Student: The target is a DUF427 domain-containing protein from Alphaproteobacteria.

Target sequence: MRKKIEAAKANGYRIDLTPHIGWARVSWRGQVIAESDQALVLNETRHNPVIYFPRADAQMSLMQRTAHRSHCSFKGDASYFSLVAGESRAENAVWSYENPISEVAGIKDHLAFYTKAMGADFGIEVEA

Starting binder sequence: MKRKLFIPYEDAQIKTEEDKLEFSDEIREILGVKVTLTDDGVLIEDLKDDEDIEFILSMMVSP

This is the structural model for those sequences.
């Protein structure tokens, strides 16, 4: 609800996108699956910063879209991908806001990854 | 119908007593719900629907 979002912002809730300075790299099972000097950092109240990678800089051939979805009132609807390489899989380890709300429009056509730092055991690591 | 939600402090990244108080006041003010700070997390009661739950979770849980 837009009204509740504006109330949260009036109470100090923050959400913004800033350029990541330099290169960022995502590795899974010893393989680089995304690498970019055009990545974005999404900063949000009570969230760890999340690095979003342009799809053009990711190995999309290792990713399979799934039926899983989630909703964030401040970002929109997220679609999910599993990572697949040979017999190895990381189910729903990648998300993307394909139609983000205007405040975070910059993450359109970007991917984010569940990492060990976020408590996931997929074996995905981000070097930024 | 009245719903409940329990959020452990670790999941909400609420680390200080001041953070606990600020978050609870914010949720009460925005949604008009009952908020109890327990030893292990935030108990939120009198939630009206799934939209309110999604709103709270959006404020503190990735993605």
């Amino acid at each position: 609800m837009r009204k509740k979002i504006e109330a949260a912002k009036a109470n100090g809730y923050r959400i913004d996108l800033t350029p990541h300075i330099g290169w960022a790299r995502v590795s899974w099972r010893g393989q680089v699956i995304a690498e970019s000097d055009q990545a974005l950092v999404l900063n949000e109240t009570r969230h760890n910063p999340v690095i979003y990678f342009p799809r053009a800089d990711a190995q999309m051939s290792l990713m399979q879209r799934t039926a899983h979805r989630s909703h964030c009132s401040f970002k929109g609807d997220a679609s999910y991908f599993s990572l697949v390489a040979g017999e190895s899989r990381a189910e729903n380890a990648v998300w993307s806001y394909e139609n983000p709300i205007s405040e975070v429009a910059g993450i359109k056509d970007h991917l984010a990854f569940y990492t060990k730092a976020m408590g996931a055991d997929f074996g995905i690591e981000v070097e930024a | 119908m009245k719903r409940k939600l329990f959020i452990p402090y670790e999941d909400a990244q609420i680390k200080t007593e001041e953070d606990k108080l600020e978050f609870s006041d914010e949720i009460r003010e925005i949604l008009g719900v009952k908020v109890t700070l327990t030893d292990d997390g935030v108990l939120i009661e009198d939630l009206k629907d799934d939209e309110d739950i999604e709103f709270i979770l959006s404020m503190m849980v990735s993605p």

Tutor: All the structures and changes in binding here come from computation, not measurement.

Student: What happens on changing the binder's methionine 59 to isoleucine? The methionine, in the second helix, rests against the target's Tyr13 and Phe74, and its backbone hydrogen-bonds to the target's Arg46.

Tutor: That substitution is predicted to be damaging. The mutant has no reliable binding pose, so there are no new contacts to read. Perhaps a branched side chain fits less easily than flexible methionine in this particular setting.

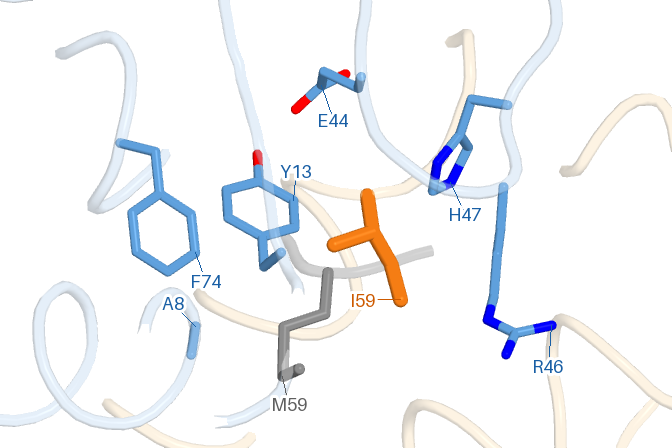
Methionine 59 to isoleucine near the target's Tyr13, Arg46 and Phe74, with the old side chain gray, the new one orange and target residues blue. Here and below, any dashes link polar atoms that lie close in one sampled model; only those that persist from model to model count as bonds in the text.

Student: And isoleucine 30 to aspartate? That first-helix residue sits against Lys4, Ala7 and Ala8 on a target helix.

Tutor: It is predicted to be damaging, with no trustworthy pose. Although the lysine is positive, the alanines and the lysine's carbon chain offer a greasy surface, probably a poor place to bury a charge.

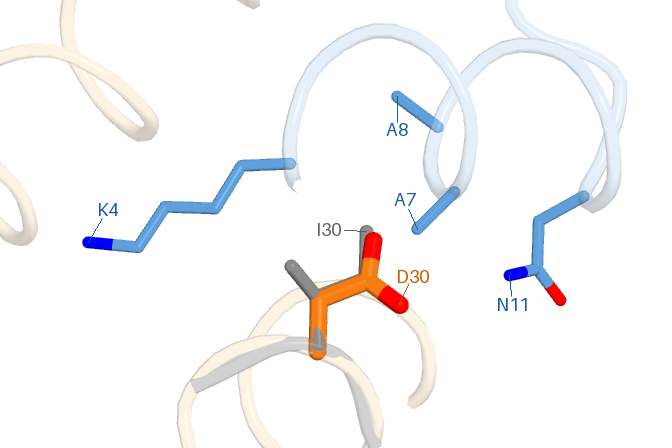
Isoleucine 30 to aspartate, overlaid on the earlier pose, beside the target's Lys4, Ala7 and Ala8.

Student: What about glutamate 26 to lysine with isoleucine 30 to glutamate? The binder's Glu26 touches the target's Asn11 and forms a salt bridge with its Arg46, while Ile30 covers the alanine patch.

Tutor: The pair is predicted to be damaging, and its placement is uncertain. Lysine could repel the arginine, and glutamate puts charge on a nonpolar surface; either might be responsible.

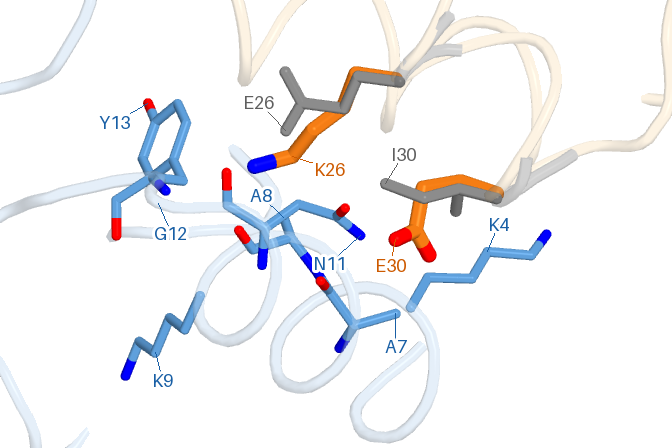
Glutamate 26 to lysine and isoleucine 30 to glutamate, overlaid on the earlier pose, near the target's Lys4, Ala8 and Asn11.

Student: Suppose we combine isoleucine 30 to tryptophan, glutamate 51 to aspartate and phenylalanine 55 to threonine. Besides Ile30's contacts, this involves Glu51, which touches the target's Met1 and pairs with Lys4, and Phe55, which meets the target's Lys4, Ile5 and Phe74.

Tutor: Together they are predicted to be damaging, leaving no convincing complex. Tryptophan may crowd the target helix, aspartate shortens the charge's reach, and threonine gives up a broad hydrophobic face. Their effects cannot be separated.

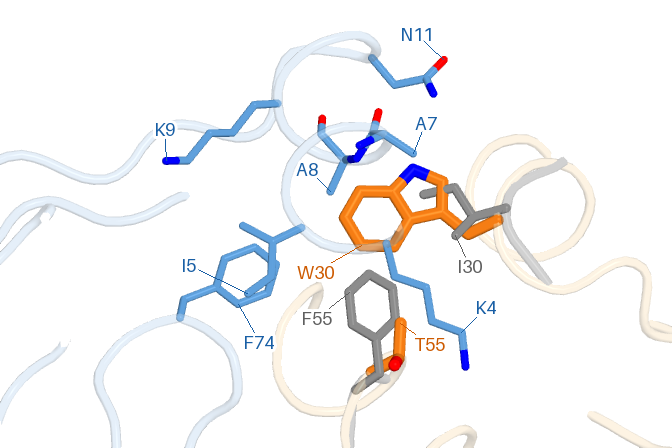
Isoleucine 30 to tryptophan and phenylalanine 55 to threonine, overlaid on the earlier pose, near the target's Lys4, Ile5 and Phe74.

Student: How does isoleucine 30 to serine fare, at that same patch of Lys4, Ala7 and Ala8 on the target?

Tutor: This is also predicted to be damaging, without a dependable pose. Serine is neutral, so charge cannot be the whole problem here; losing hydrophobic coverage probably matters too.

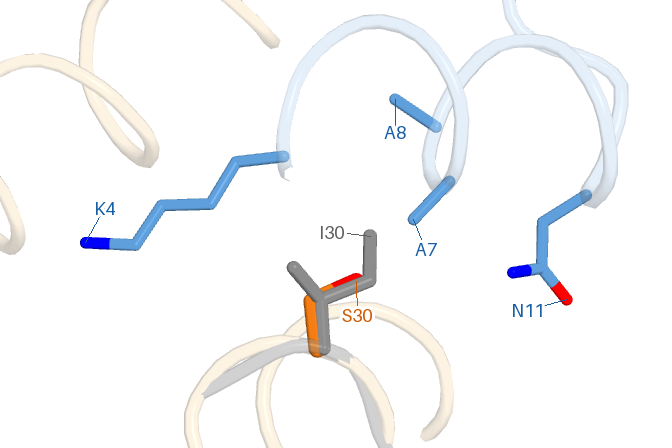
Isoleucine 30 to serine, overlaid on the earlier pose, beside the target's Lys4, Ala7 and Ala8.

Student: Take tyrosine 9 to lysine, glutamate 26 to lysine and methionine 59 to leucine. Tyr9 is in a loop with no lasting target contact, Glu26 pairs with the target's Arg46, and Met59 lies against its Tyr13 and Phe74.

Tutor: The combination is predicted to be damaging, and no clear pose emerges. Reversing the charge beside the arginine is again a suspect, but never tested alone.

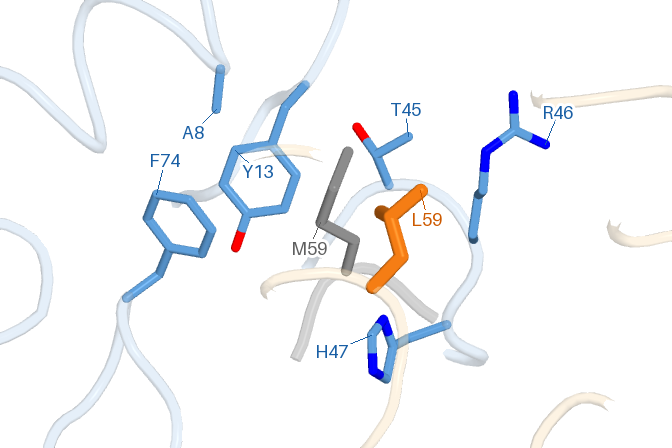
Methionine 59 to leucine near the target's Tyr13, Arg46 and Phe74.

Student: What of glutamate 54 to tyrosine with phenylalanine 55 to tryptophan? In the second helix, Glu54 leans on the target's His71, and Phe55 on its Lys4, Ile5 and Phe74.

Tutor: That mutant is predicted to be damaging, with no reliable placement. Enlarging neighboring side chains may hold the helix away from the target, though that is a guess.

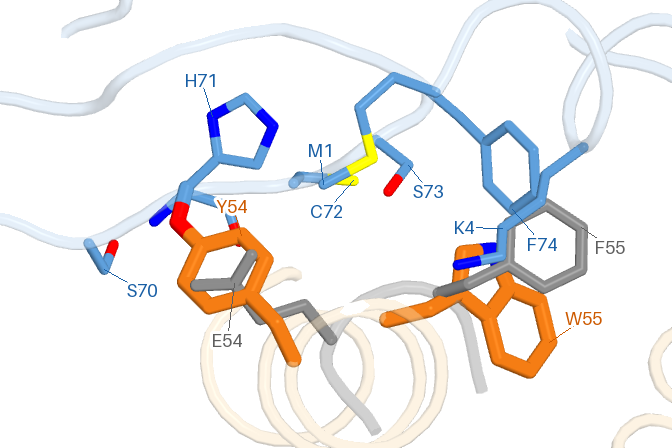
Glutamate 54 to tyrosine and phenylalanine 55 to tryptophan near the target's Lys4, His71 and Phe74.

Student: And phenylalanine 23 to serine? The ring, on the first helix, lies against the target's Arg46.

Tutor: This substitution is predicted to be strongly advantageous, giving the best design so far. Serine hydrogen-bonds to that arginine, and the binder's Asp19 now touches it too. The binder's Glu26 and Glu54 reach the target's Ala8 and Met1 respectively, while some contacts go, including Met59's backbone bond to Arg46. A small polar side chain probably lets the arginine settle where the ring is obstructive.

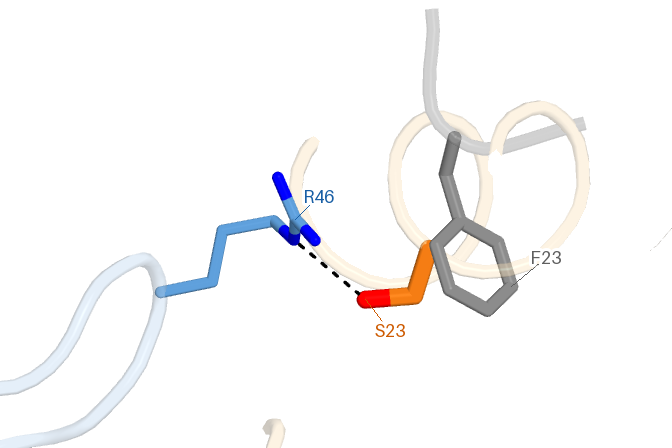
Phenylalanine 23 to serine beside the target's Arg46.

Student: Keeping Ser23, what about serine 58 to phenylalanine? That second-helix serine nestles against the target's Cys72, Ser73 and Phe74, hydrogen-bonding to both the backbone and side chain of Ser73.

Tutor: It is predicted to be severely damaging, and no credible pose remains. Phenylalanine cannot make the hydroxyl's hydrogen bonds and is probably too large for so close an approach.

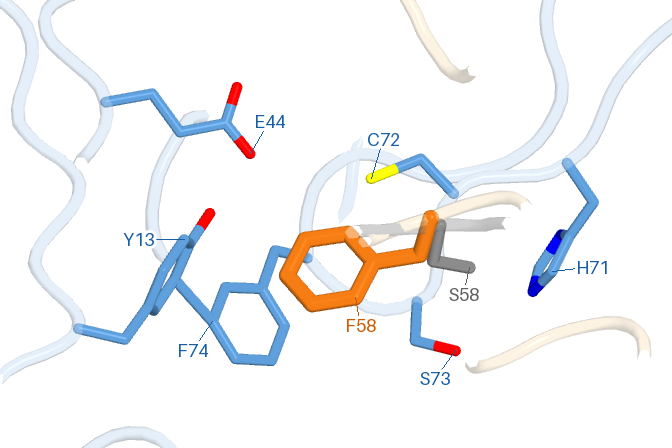
Serine 58 to phenylalanine beside the target's Cys72, Ser73 and Phe74.

Student: Consider glutamate 26 to methionine, methionine 59 to isoleucine and proline 63 to asparagine. Glu26 touches the target's Ala8 and pairs with Arg46. Met59 meets the target's Tyr13 and Phe74, with a backbone bond to His47. The terminal Pro63 rests on the target's Trp95, with backbone bonds to Lys75 and Tyr97.

Tutor: These are predicted to be advantageous, and all carry forward. Met26 trades the salt bridge for packing on the target's Ala8, Asn11 and Tyr13, which plausibly suits a long nonpolar chain. Ile59 and Asn63 preserve their predecessors' contacts, and the asparagine adds a hydrogen bond to the target's Tyr80. No substitution can take sole credit. Ile59 is predicted to hurt the starting design, so either its surroundings matter or its companions outweigh it.

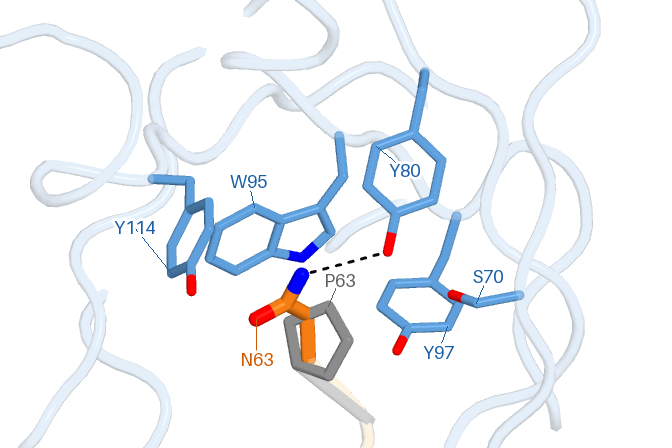
Proline 63 to asparagine near the target's Tyr80, Trp95 and Tyr97.

Student: What about aspartate 19 to glutamate, glutamate 29 to threonine and glutamate 51 to tryptophan? Asp19 touches the target's Arg46, Glu29 hydrogen-bonds to its Asn11, and Glu51 bonds to its Met1 backbone and pairs with Lys4.

Tutor: The set is predicted to be very damaging, with no well-defined complex. Tryptophan cannot keep the salt bridge and threonine may fall short of the asparagine, but the blame cannot be assigned.

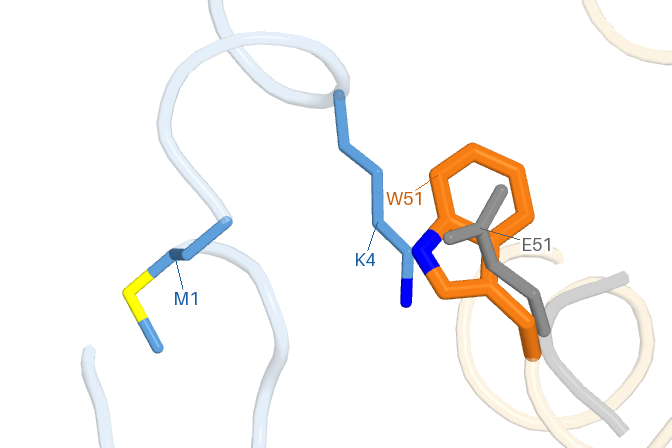
Glutamate 51 to tryptophan beside the target's Met1 and Lys4.

Student: And serine 23 to proline with isoleucine 30 to phenylalanine? Ser23 hydrogen-bonds to the target's Arg46; Ile30 still covers its Lys4, Ala7 and Ala8.

Tutor: This pair is predicted to be highly damaging. Proline touches the arginine without bonding, and phenylalanine shifts to the target's Ala7 and Asn11, which the binder's Met26 and Glu29 no longer reach. Proline may distort the helix, or the ring may displace its neighbors.

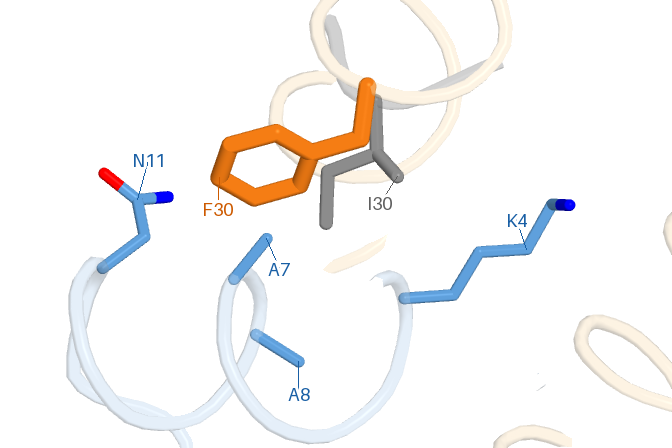
Isoleucine 30 to phenylalanine near the target's Lys4, Ala7, Ala8 and Asn11.

Student: How about glutamate 10 to lysine with asparagine 63 to proline? Glu10, in a loop, makes a backbone bond to the target's Lys116. Asn63 bonds to the target's Lys75, Tyr80 and Tyr97 and touches Trp95.

Tutor: The mutant is predicted to be advantageous and becomes the best design so far. Lys10 has no persistent target contact. Proline loses the Tyr80 bond but keeps the backbone bonds and lies against the target's Trp95 and Tyr114. Its ring may suit that aromatic surface, although the lysine could contribute in ways the contacts do not show.

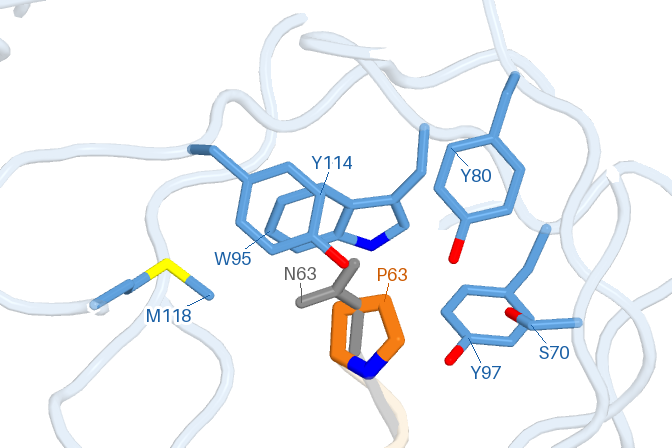
Asparagine 63 to proline near the target's Tyr80, Trp95, Tyr97 and Tyr114.

Student: From there, take glutamate 22 to tryptophan, serine 23 to tryptophan and proline 63 to leucine. Glu22 forms a salt bridge and Ser23 a hydrogen bond with the target's Arg46, while Pro63 occupies that aromatic surface.

Tutor: They are predicted to be strongly damaging. Leucine retains proline's contacts. Trp22 spreads over the target's Gly12, Tyr13, Thr45 and Arg46, and Trp23 touches Arg46 and His47, but neither bonds to the arginine. Even with a new salt bridge from the binder's Asp19, bulk seems a poor replacement for polar partners here.

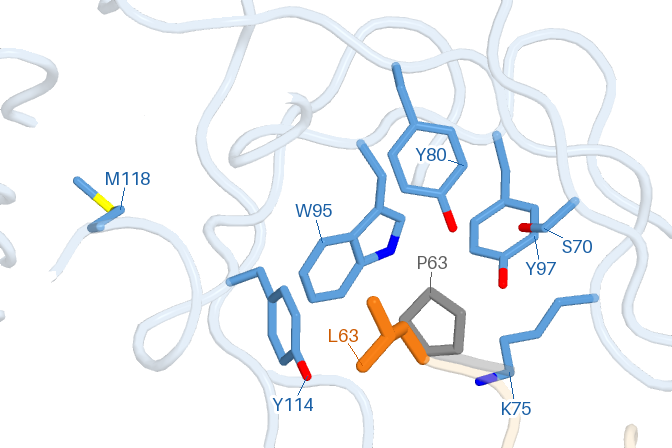
Proline 63 to leucine near the target's Trp95, Tyr97 and Tyr114.

Student: What does isoleucine 30 to methionine do on its own, against the target's Lys4, Ala7 and Ala8?

Tutor: It is predicted to be damaging. Methionine touches the same residues, yet the binder loses Glu22's salt bridge, Met26's contact with the target's Ala8 and Glu29's hydrogen bond. Isoleucine's compact shape may position the whole helix, so hydrophobicity alone seems insufficient.

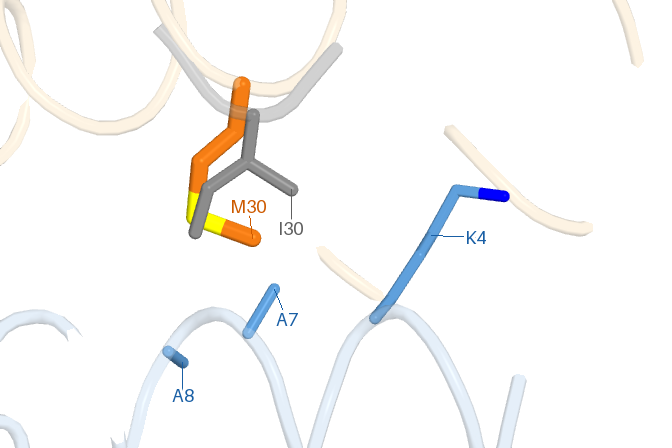
Isoleucine 30 to methionine beside the target's Lys4, Ala7 and Ala8.

Student: And alanine 12 to glutamine, isoleucine 30 to alanine and serine 62 to aspartate? Ala12 has no regular target contact, Ile30 covers its usual patch, and Ser62 touches the target's Cys72 and bonds to the His71 backbone.

Tutor: This combination is predicted to be severely damaging. Gln12 stays unengaged, Ala30 only grazes the target's Ala7, and Asp62 merely brushes the strand around His71, losing the hydrogen bond. Both weakened sites probably count.

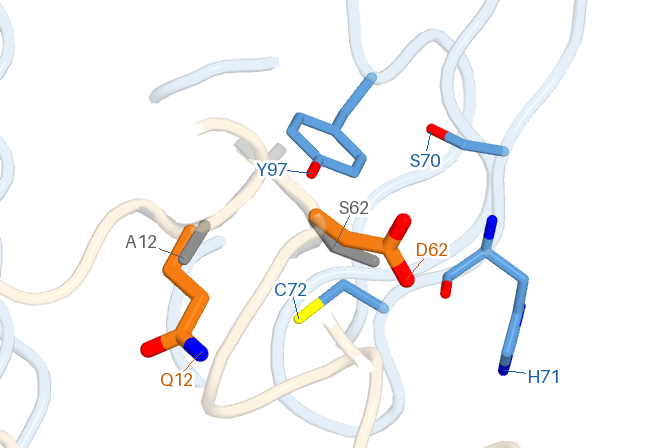
Alanine 12 to glutamine and serine 62 to aspartate, with the target's Ser70, His71, Cys72 and Tyr97.

Student: What about isoleucine 59 to leucine? Ile59 meets the target's Tyr13 and Phe74, its backbone bonding to His47.

Tutor: The swap is predicted to be damaging. Leucine keeps those contacts; elsewhere, the binder's Met26 loses the target's Tyr13 and Glu54 gains a bond to His71. Different branching may disturb packing around the tyrosine, but the contacts explain little.

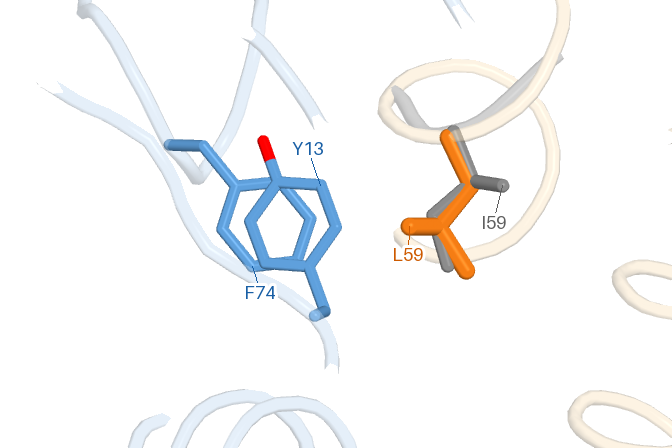
Isoleucine 59 to leucine beside the target's Tyr13 and Phe74.

Student: And glutamine 13 to histidine, aspartate 19 to glutamate and isoleucine 30 to leucine? The binder's Gln13 touches the target's Met118, Asp19 its Arg46, and Ile30 its Lys4, Ala7 and Ala8.

Tutor: Together these are predicted to be very damaging. Histidine moves to the target's His47, glutamate still touches Arg46, and leucine keeps the alanines but loses Lys4. That fits a shape preference at position 30 without isolating it.

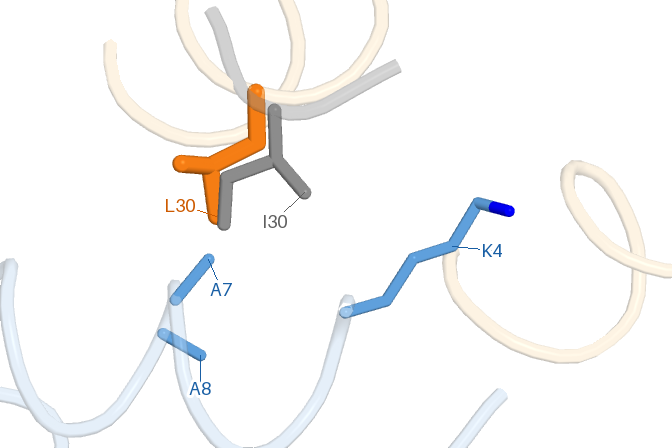
Isoleucine 30 to leucine beside the target's Lys4, Ala7 and Ala8.

Student: Which design is best overall?

Tutor: The one carrying glutamate 10 to lysine, phenylalanine 23 to serine, glutamate 26 to methionine and methionine 59 to isoleucine, with Pro63 restored. It is predicted to bind far better than the starting design, with a confidently modelled interface.

Final binder sequence: MKRKLFIPYKDAQIKTEEDKLESSDMIREILGVKVTLTDDGVLIEDLKDDEDIEFILSIMVSP

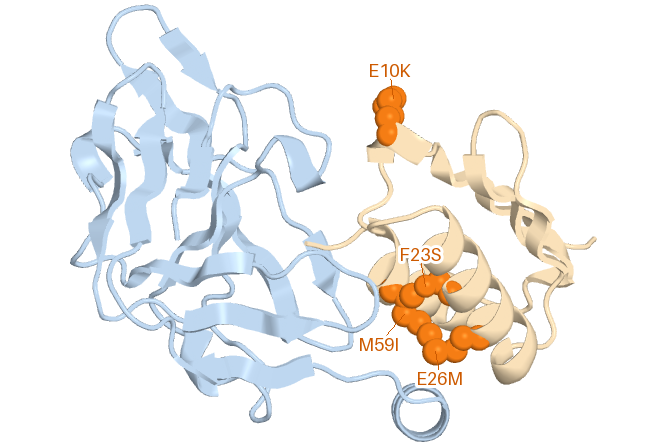
The final complex, with the target pale blue, the binder pale orange and side chains that differ from the start as orange spheres.

Student: So what does this target want from a binder?

Tutor: The predictions favor polar partners for the target's Arg46, especially a small serine at binder position 23, with Asp19 and Glu22 nearby. They favor closely fitted hydrophobic side chains too: Ile30 against the target's Lys4, Ala7 and Ala8, and, in this design, Met26, Phe55 and Ile59 around its Ala8, Tyr13 and Phe74.

The binder's acidic Glu51 and Asp52 complement the target's Lys4, while small Ser58 and Ser62 hydrogen-bond along the stretch from His71 to Ser73. Pro63 rests on the target's Trp95 and Tyr114. Several of these preferences rest only on modelled contacts or combined substitutions.

The predictions argue against large rings at binder positions 23 and 58 and against any tested replacement of Ile30. They also warn against assuming that similar hydrophobic residues are interchangeable at position 59.